Designing a minibinder against a DUF6883 domain-containing protein

This site on a DUF6883 domain-containing protein from Bacillota mixes exposed hydrophobic side chains with acidic and basic ones. A binder has to cover the greasy surface while leaving nearby charges either a partner or access to water.

Target sequence: MIYYKRHTGKLLPQKTAEQPNWVQWTHHSEGKTHCEECLRLDGCWFQEEKAPPCPHHPFCHCTLDLIPYAVVFGNVSVYSDYGKFDPYLFNTTGLQTHNKEKLFKEWGYTVDDARWLQAEIERQGRERYLSGQYELGKLNMFGQRINIRVTIPRKDGFGDISFVTGWMVKPNGQIKLNTPYGGK

Starting binder, 69 residues: MDKELLKELLREFAKFTNKQRKEMREIVEEEGGSDSFDGYVIIKGYYFDFEYNSKKDEFTLLSIEKRRR

Here is the predicted structure of the unmutated complex.
Amino acid sequence: MIYYKRHTGKLLPQKTAEQPNWVQWTHHSEGKTHCEECLRLDGCWFQEEKAPPCPHHPFCHCTLDLIPYAVVFGNVSVYSDYGKFDPYLFNTTGLQTHNKEKLFKEWGYTVDDARWLQAEIERQGRERYLSGQYELGKLNMFGQRINIRVTIPRKDGFGDISFVTGWMVKPNGQIKLNTPYGGK
Amino acid sequence: MDKELLKELLREFAKFTNKQRKEMREIVEEEGGSDSFDGYVIIKGYYFDFEYNSKKDEFTLLSIEKRRR
């Protein structure tokens, strides 16, 4: 299958089931007019079919530039701050108004599991981002969000639980956890 | 990074957060508030990583890195 990226005007290599096309959003500063939203996407990587629309606006000078899958696979960085789990998620200070820790406790998870949970969410985040199992979230003054569903075992019984995690897309293959429970 | 450049970049970040504070707070509060809502902005060719705490209405600048293009 041969397909085109309308904005670049170049024929792209036919992708295979094993090596999906990946693209970098590239903001070009030529000309006197540019969009702040387009600038926020500069250097961000997406699976081609799940990239933000390009062109983003009339007279947009941005391009979606092909990145070999091997480069993406070798350089994707998925990370989080521990504080998103303790004290935020598990509400160990008692200052949070959310009830997320109550849900996790019902599933058998406590703050003693925070480091395991962090590692597991990062692992699944990387796996699902690389396999295109993510959805675009909002693009705003904070940047471009993506949502990734994760699945972990119940510890209070049999079965699994599944929930959405929210991530900030950053340049050069970085995605950083914004919230461990609740996507937008 | 030399001292004068750092001072300029910190001033530019402060201008960004001051100008956008109300709207950014509204975005985070609509999502239920957060002690640590991550953000990323490019100003004058530099990447700024930051966090916003809507409970305290405070921004924390995490890093500044030069855009490599």

All structures and binding effects here come from computation, and only experiments could confirm them. Each variant edits the running best, which is initially the starting binder.

1. Should Met24 to Trp go into the affinity-maturation round? Result: No; it is predicted to undermine binding severely. Met24, in the binder's first helix, rests against target Met141 and Phe142. The variant has no reliable modelled pose, perhaps because a rigid indole cannot fit where flexible methionine does.

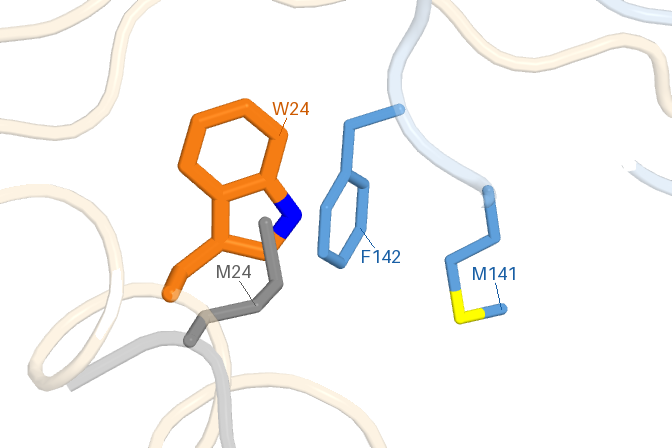
Met24 to Trp beside target Met141 and Phe142, with the old side chain gray, the new one orange and target residues blue. These views use one predicted model apiece and draw its polar contacts as dashes; the text follows the consensus of the predictions, so the two can differ.

2. Does the variant with Glu23 to Lys and Glu31 to Gln lose or gain affinity? Result: It loses predicted affinity. On the first helix, Glu23 touches target Met141 and Glu31 forms a salt bridge with target Arg145. The new contacts are uncertain; neutralizing that bridge is a plausible cost, but either edit could be responsible.

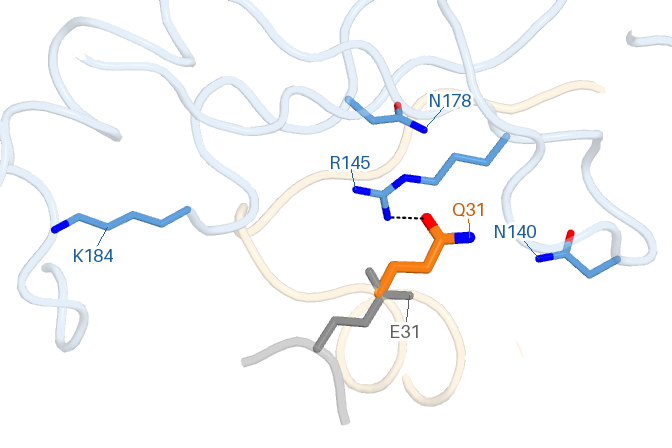
Glu31 to Gln near target Asn140, Arg145 and Lys184.

3. Would Gly39 to His help or hurt the interaction? Result: Hurt, and badly, in the prediction. Gly39, in the binder's first strand, only grazes target Phe142. No dependable pose emerges with histidine, which suggests too little room for a ring.

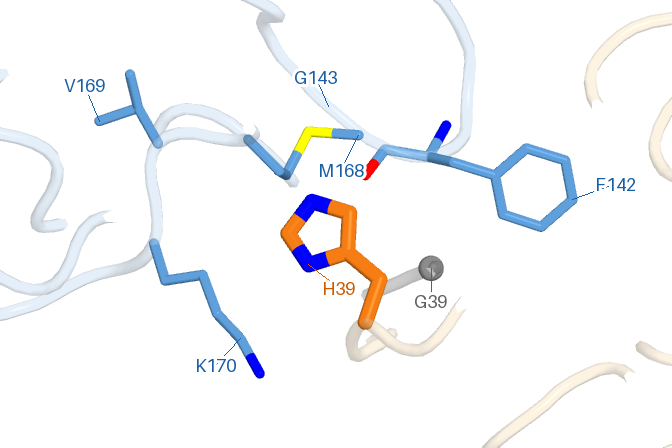
Gly39 to His near target Phe142, Gly143 and Met168.

4. Should Glu31 to Asp and Leu62 to Glu go forward? Result: No; computed binding is far weaker. Binder Glu31 pairs with target Arg145, while Leu62, in the third strand, just brushes target Lys176. Shorter aspartate may not reach the arginine, though the pose is unresolved and the edits are not separated.

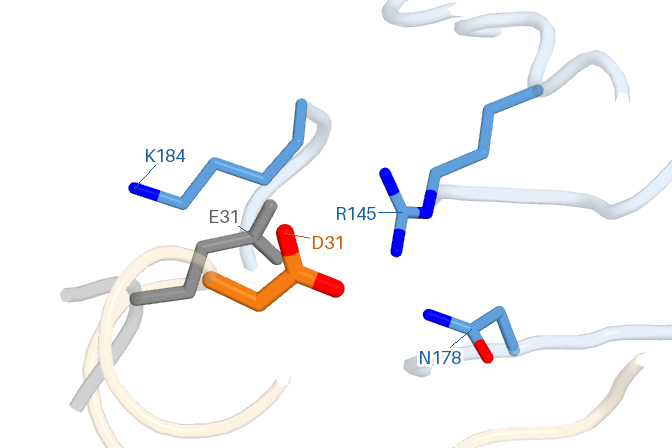
Glu31 to Asp with target Arg145, Asn178 and Lys184.

5. Does Asp35 to Met lose or gain affinity relative to the running best? Result: It is expected to lose affinity. This binder loop residue hydrogen-bonds to target Gln96. The variant cannot be placed reliably, but methionine probably trades that bond for exposed hydrophobic surface.

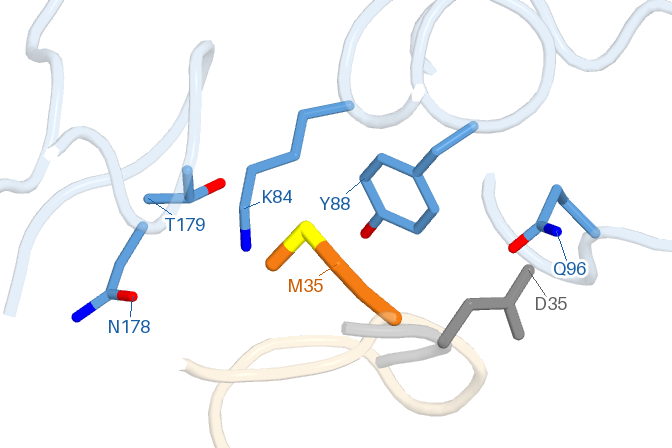
Asp35 to Met near target Lys84, Tyr88 and Gln96.

6. Would Val28 to Leu with Asp38 to Glu help or hurt? Result: Hurt, with a large predicted loss. Binder Val28 meets target Phe142, and Asp38, in the first strand, forms salt bridges with target Lys84 and Lys176. Both edits preserve chemistry but add length, so crowding is possible, although there is no trustworthy pose to check.

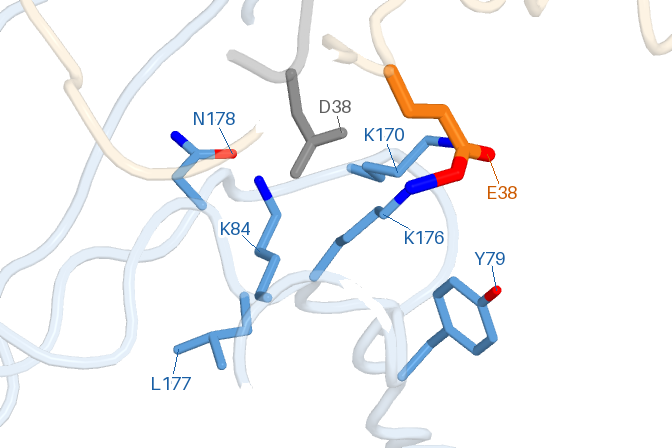
Asp38 to Glu among target Lys84, Lys176 and Asn178.

7. Should Tyr40 to Glu and Asp49 to Ser be adopted? Result: No; modelled binding falls sharply. Binder Tyr40 lies against target Pro171 and shares a backbone hydrogen bond with target Phe142; Asp49, in the second strand, pairs with target Lys170. The new arrangement is unclear, but removing both an aromatic ring and a salt bridge could explain the fall.

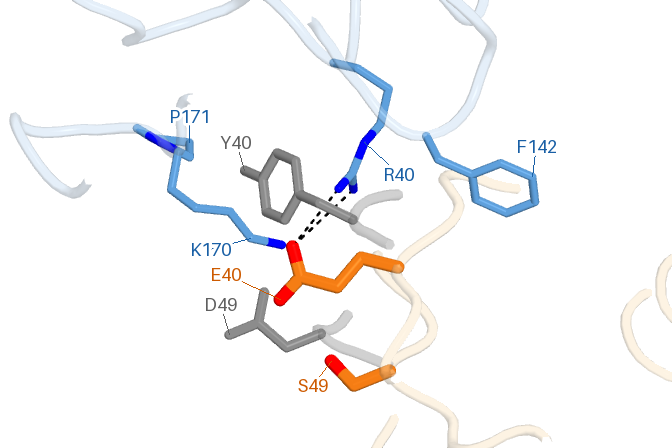
Tyr40 to Glu and Asp49 to Ser with target Arg40, Phe142, Lys170 and Pro171.

8. Is affinity lost or gained with Glu23 to Arg and Glu51 to Ala? Result: Much is lost in the prediction. Binder Glu23 touches target Met141, and binder Glu51 sits near the like charge of target Asp81. Relieving that repulsion ought to help, yet no convincing pose results. The contacts do not explain this loss.

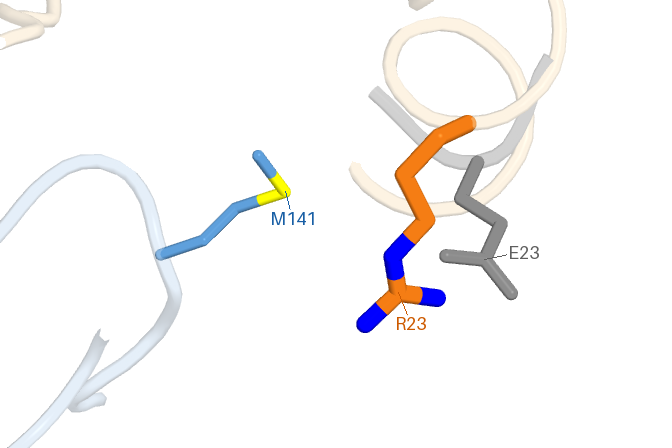
Glu23 to Arg beside target Met141.

9. Would Phe37 to Ile and Gly39 to Ala help or hurt? Result: Hurt, according to the prediction. Both first-strand positions adjoin target Phe142, the glycine only marginally. The variant's placement is uncertain; branched isoleucine may fit poorly, or alanine's methyl may crowd the interface.

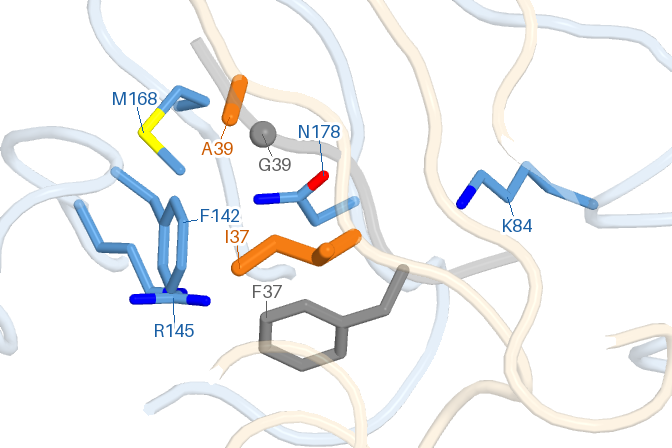
Phe37 to Ile and Gly39 to Ala near target Phe142, Met168 and Asn178.

10. Do Glu31 to Asp and Tyr52 to Trp belong in the design? Result: No; they are predicted to weaken binding. Binder Glu31 reaches target Arg145, and Tyr52, in the second strand, leans on target Phe142. Without a reliable pose, the shorter acid and the larger ring both remain possible causes.

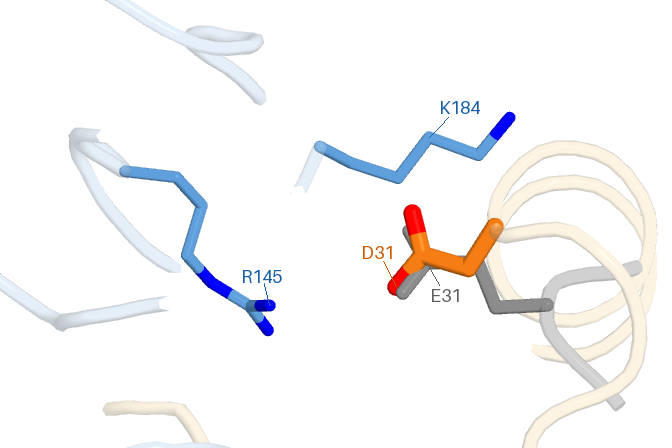
Glu31 to Asp with target Arg145 and Lys184.

11. Does the Val28 to Phe variant lose or gain affinity? Result: It loses a great deal of computed affinity. Val28, on the first helix, is one of the binder side chains enclosing target Phe142. The variant finds no clear pose, possibly because its ring takes space the target's ring needs.

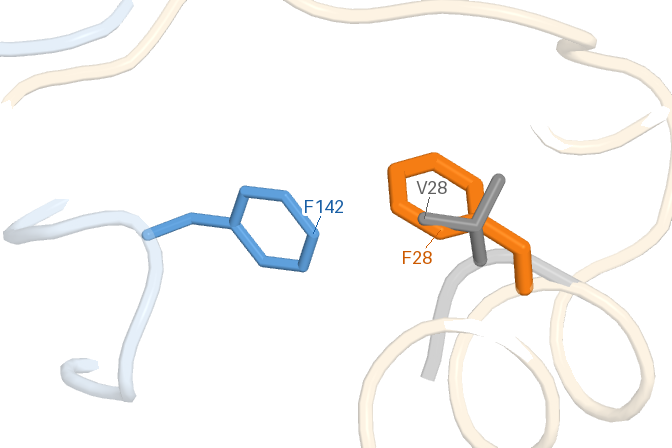
Val28 to Phe, laid onto the earlier design's pose, beside target Phe142.

12. Would Phe37 to Met and Tyr40 to Trp help or hurt? Result: Help, in the prediction, and this becomes the running best. Binder Met37 keeps the contact with target Phe142 and adds target Met168 and Asn178. Binder Trp40 retains tyrosine's contacts, spreads onto target residues including Arg40, Cys44 and Lys170, and hydrogen-bonds to the backbone of target Val169. Elsewhere, binder Gly33 and Ser34 gain hydrogen bonds, while binder Asp38 loses its bridge to target Lys84. The broad indole with its NH donor and the pliable methionine may both contribute.

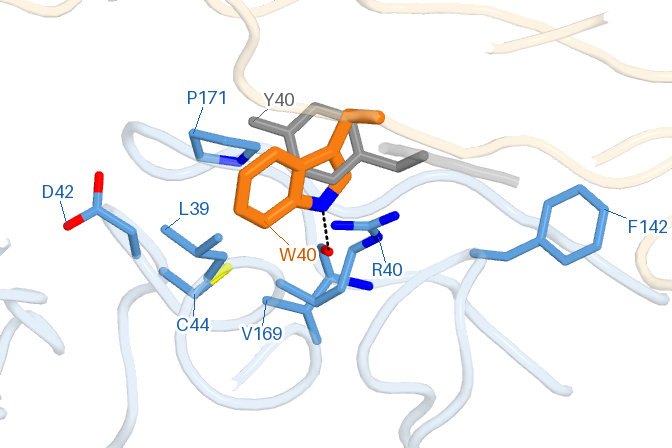
Tyr40 to Trp among target Arg40, Cys44, Val169 and Pro171.

13. Should Gln20 to His and Val41 to Ala be added? Result: Yes; they boost predicted binding and join the running best. In the first helix, His20 keeps glutamine's contact with target Met141 and also reaches target Glu36, a plausible partner for imidazole. Binder Ala41 largely gives up valine's contact with target Arg40, while binder Phe16 now meets target Arg40 and Met141. Binder Asp38 regains its bridge as the new loop bonds disappear. Neither edit can be credited alone.

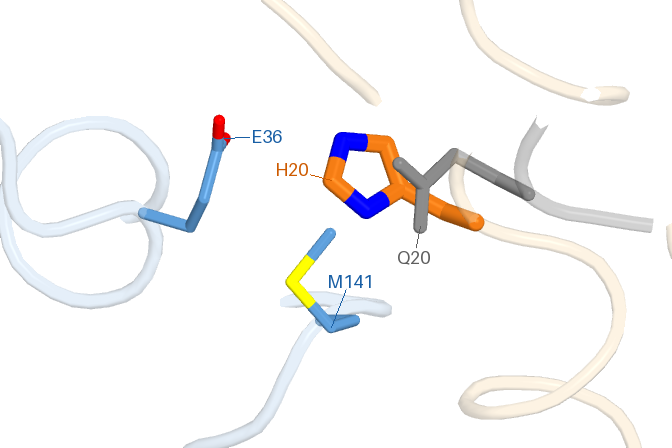
Gln20 to His with target Glu36 and Met141.

14. With Val28 to Ser and Gly39 to Gln, is affinity lost or gained? Result: It is lost, by a wide computed margin, so the running best stands. Binder Val28 presses on target Phe142, which binder Gly39 skims. No credible pose is found; serine may remove hydrophobic cover, and glutamine may overfill a tight space.

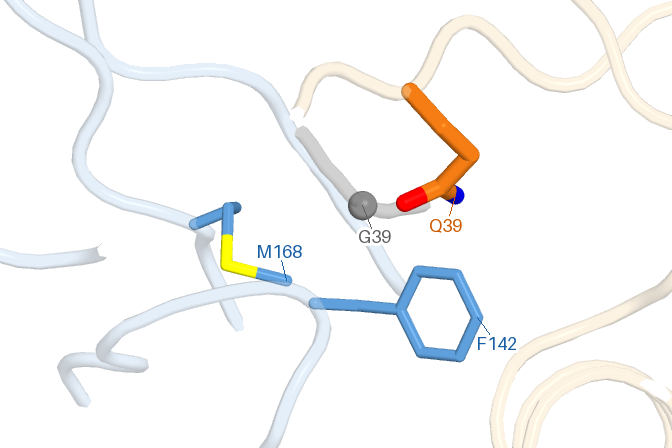
Gly39 to Gln near target Phe142 and Met168.

15. Would Tyr47 to Glu help or hurt? Result: Help, as modelled, and the edit is kept. In the second strand, Tyr47 touches target Pro171 and hydrogen-bonds to target Asp42. Glu47 instead forms a salt bridge with target Lys170 and a hydrogen bond with target Gln174, while binder Asp49 gains a bridge to target Lys176. Better charge matching probably outweighs the lost contacts, which include those of binder Phe16.

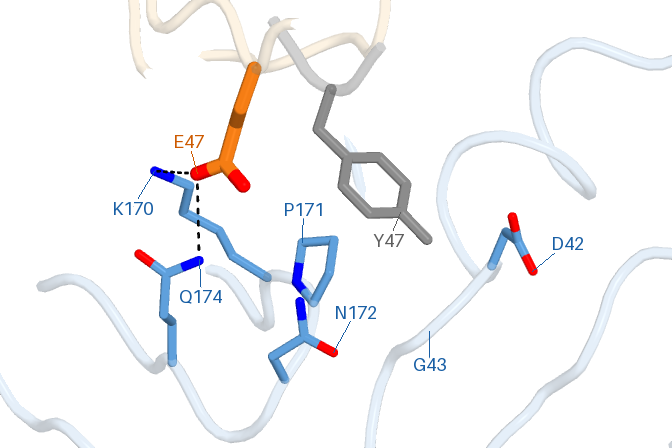
Tyr47 to Glu among target Asp42, Lys170, Pro171 and Gln174.

The best design overall carries His20, Met37, Trp40, Ala41 and Glu47, and is predicted to bind far better than the start, with a confidently modelled interface.

Final sequence: MDKELLKELLREFAKFTNKHRKEMREIVEEEGGSDSMDGWAIIKGYEFDFEYNSKKDEFTLLSIEKRRR

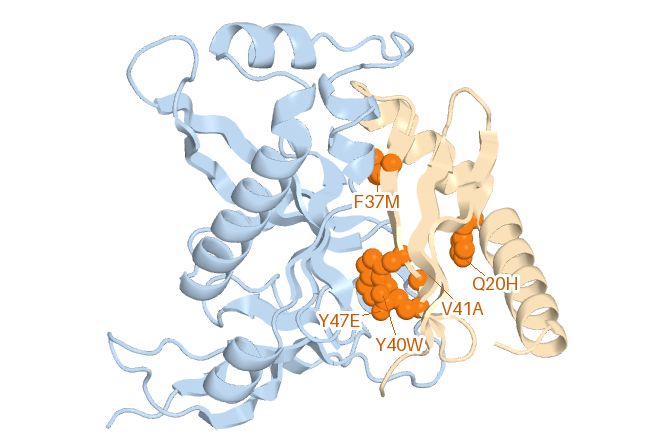
The final complex, with the target pale blue, the binder pale orange and side chains that differ from the start as orange spheres.

The predictions favor a snug hydrophobic cradle for target Met141 and Phe142, built from binder Met24, Ile27, Val28, Met37, Phe50 and Tyr52, with glycine at 39. Beside it, they favor a large aromatic at binder position 40 and histidine at 20, though each was tested only alongside another edit. Acids at binder positions 31, 38, 47 and 49 match target Arg145, Lys84, Lys170 and Lys176. The clearest things to avoid in the binder are rings at 24, 28 or 39 and methionine at 35. On the weaker evidence of paired edits, the predictions also disfavor a positive charge at 23 and a shortened or neutral side chain at 31.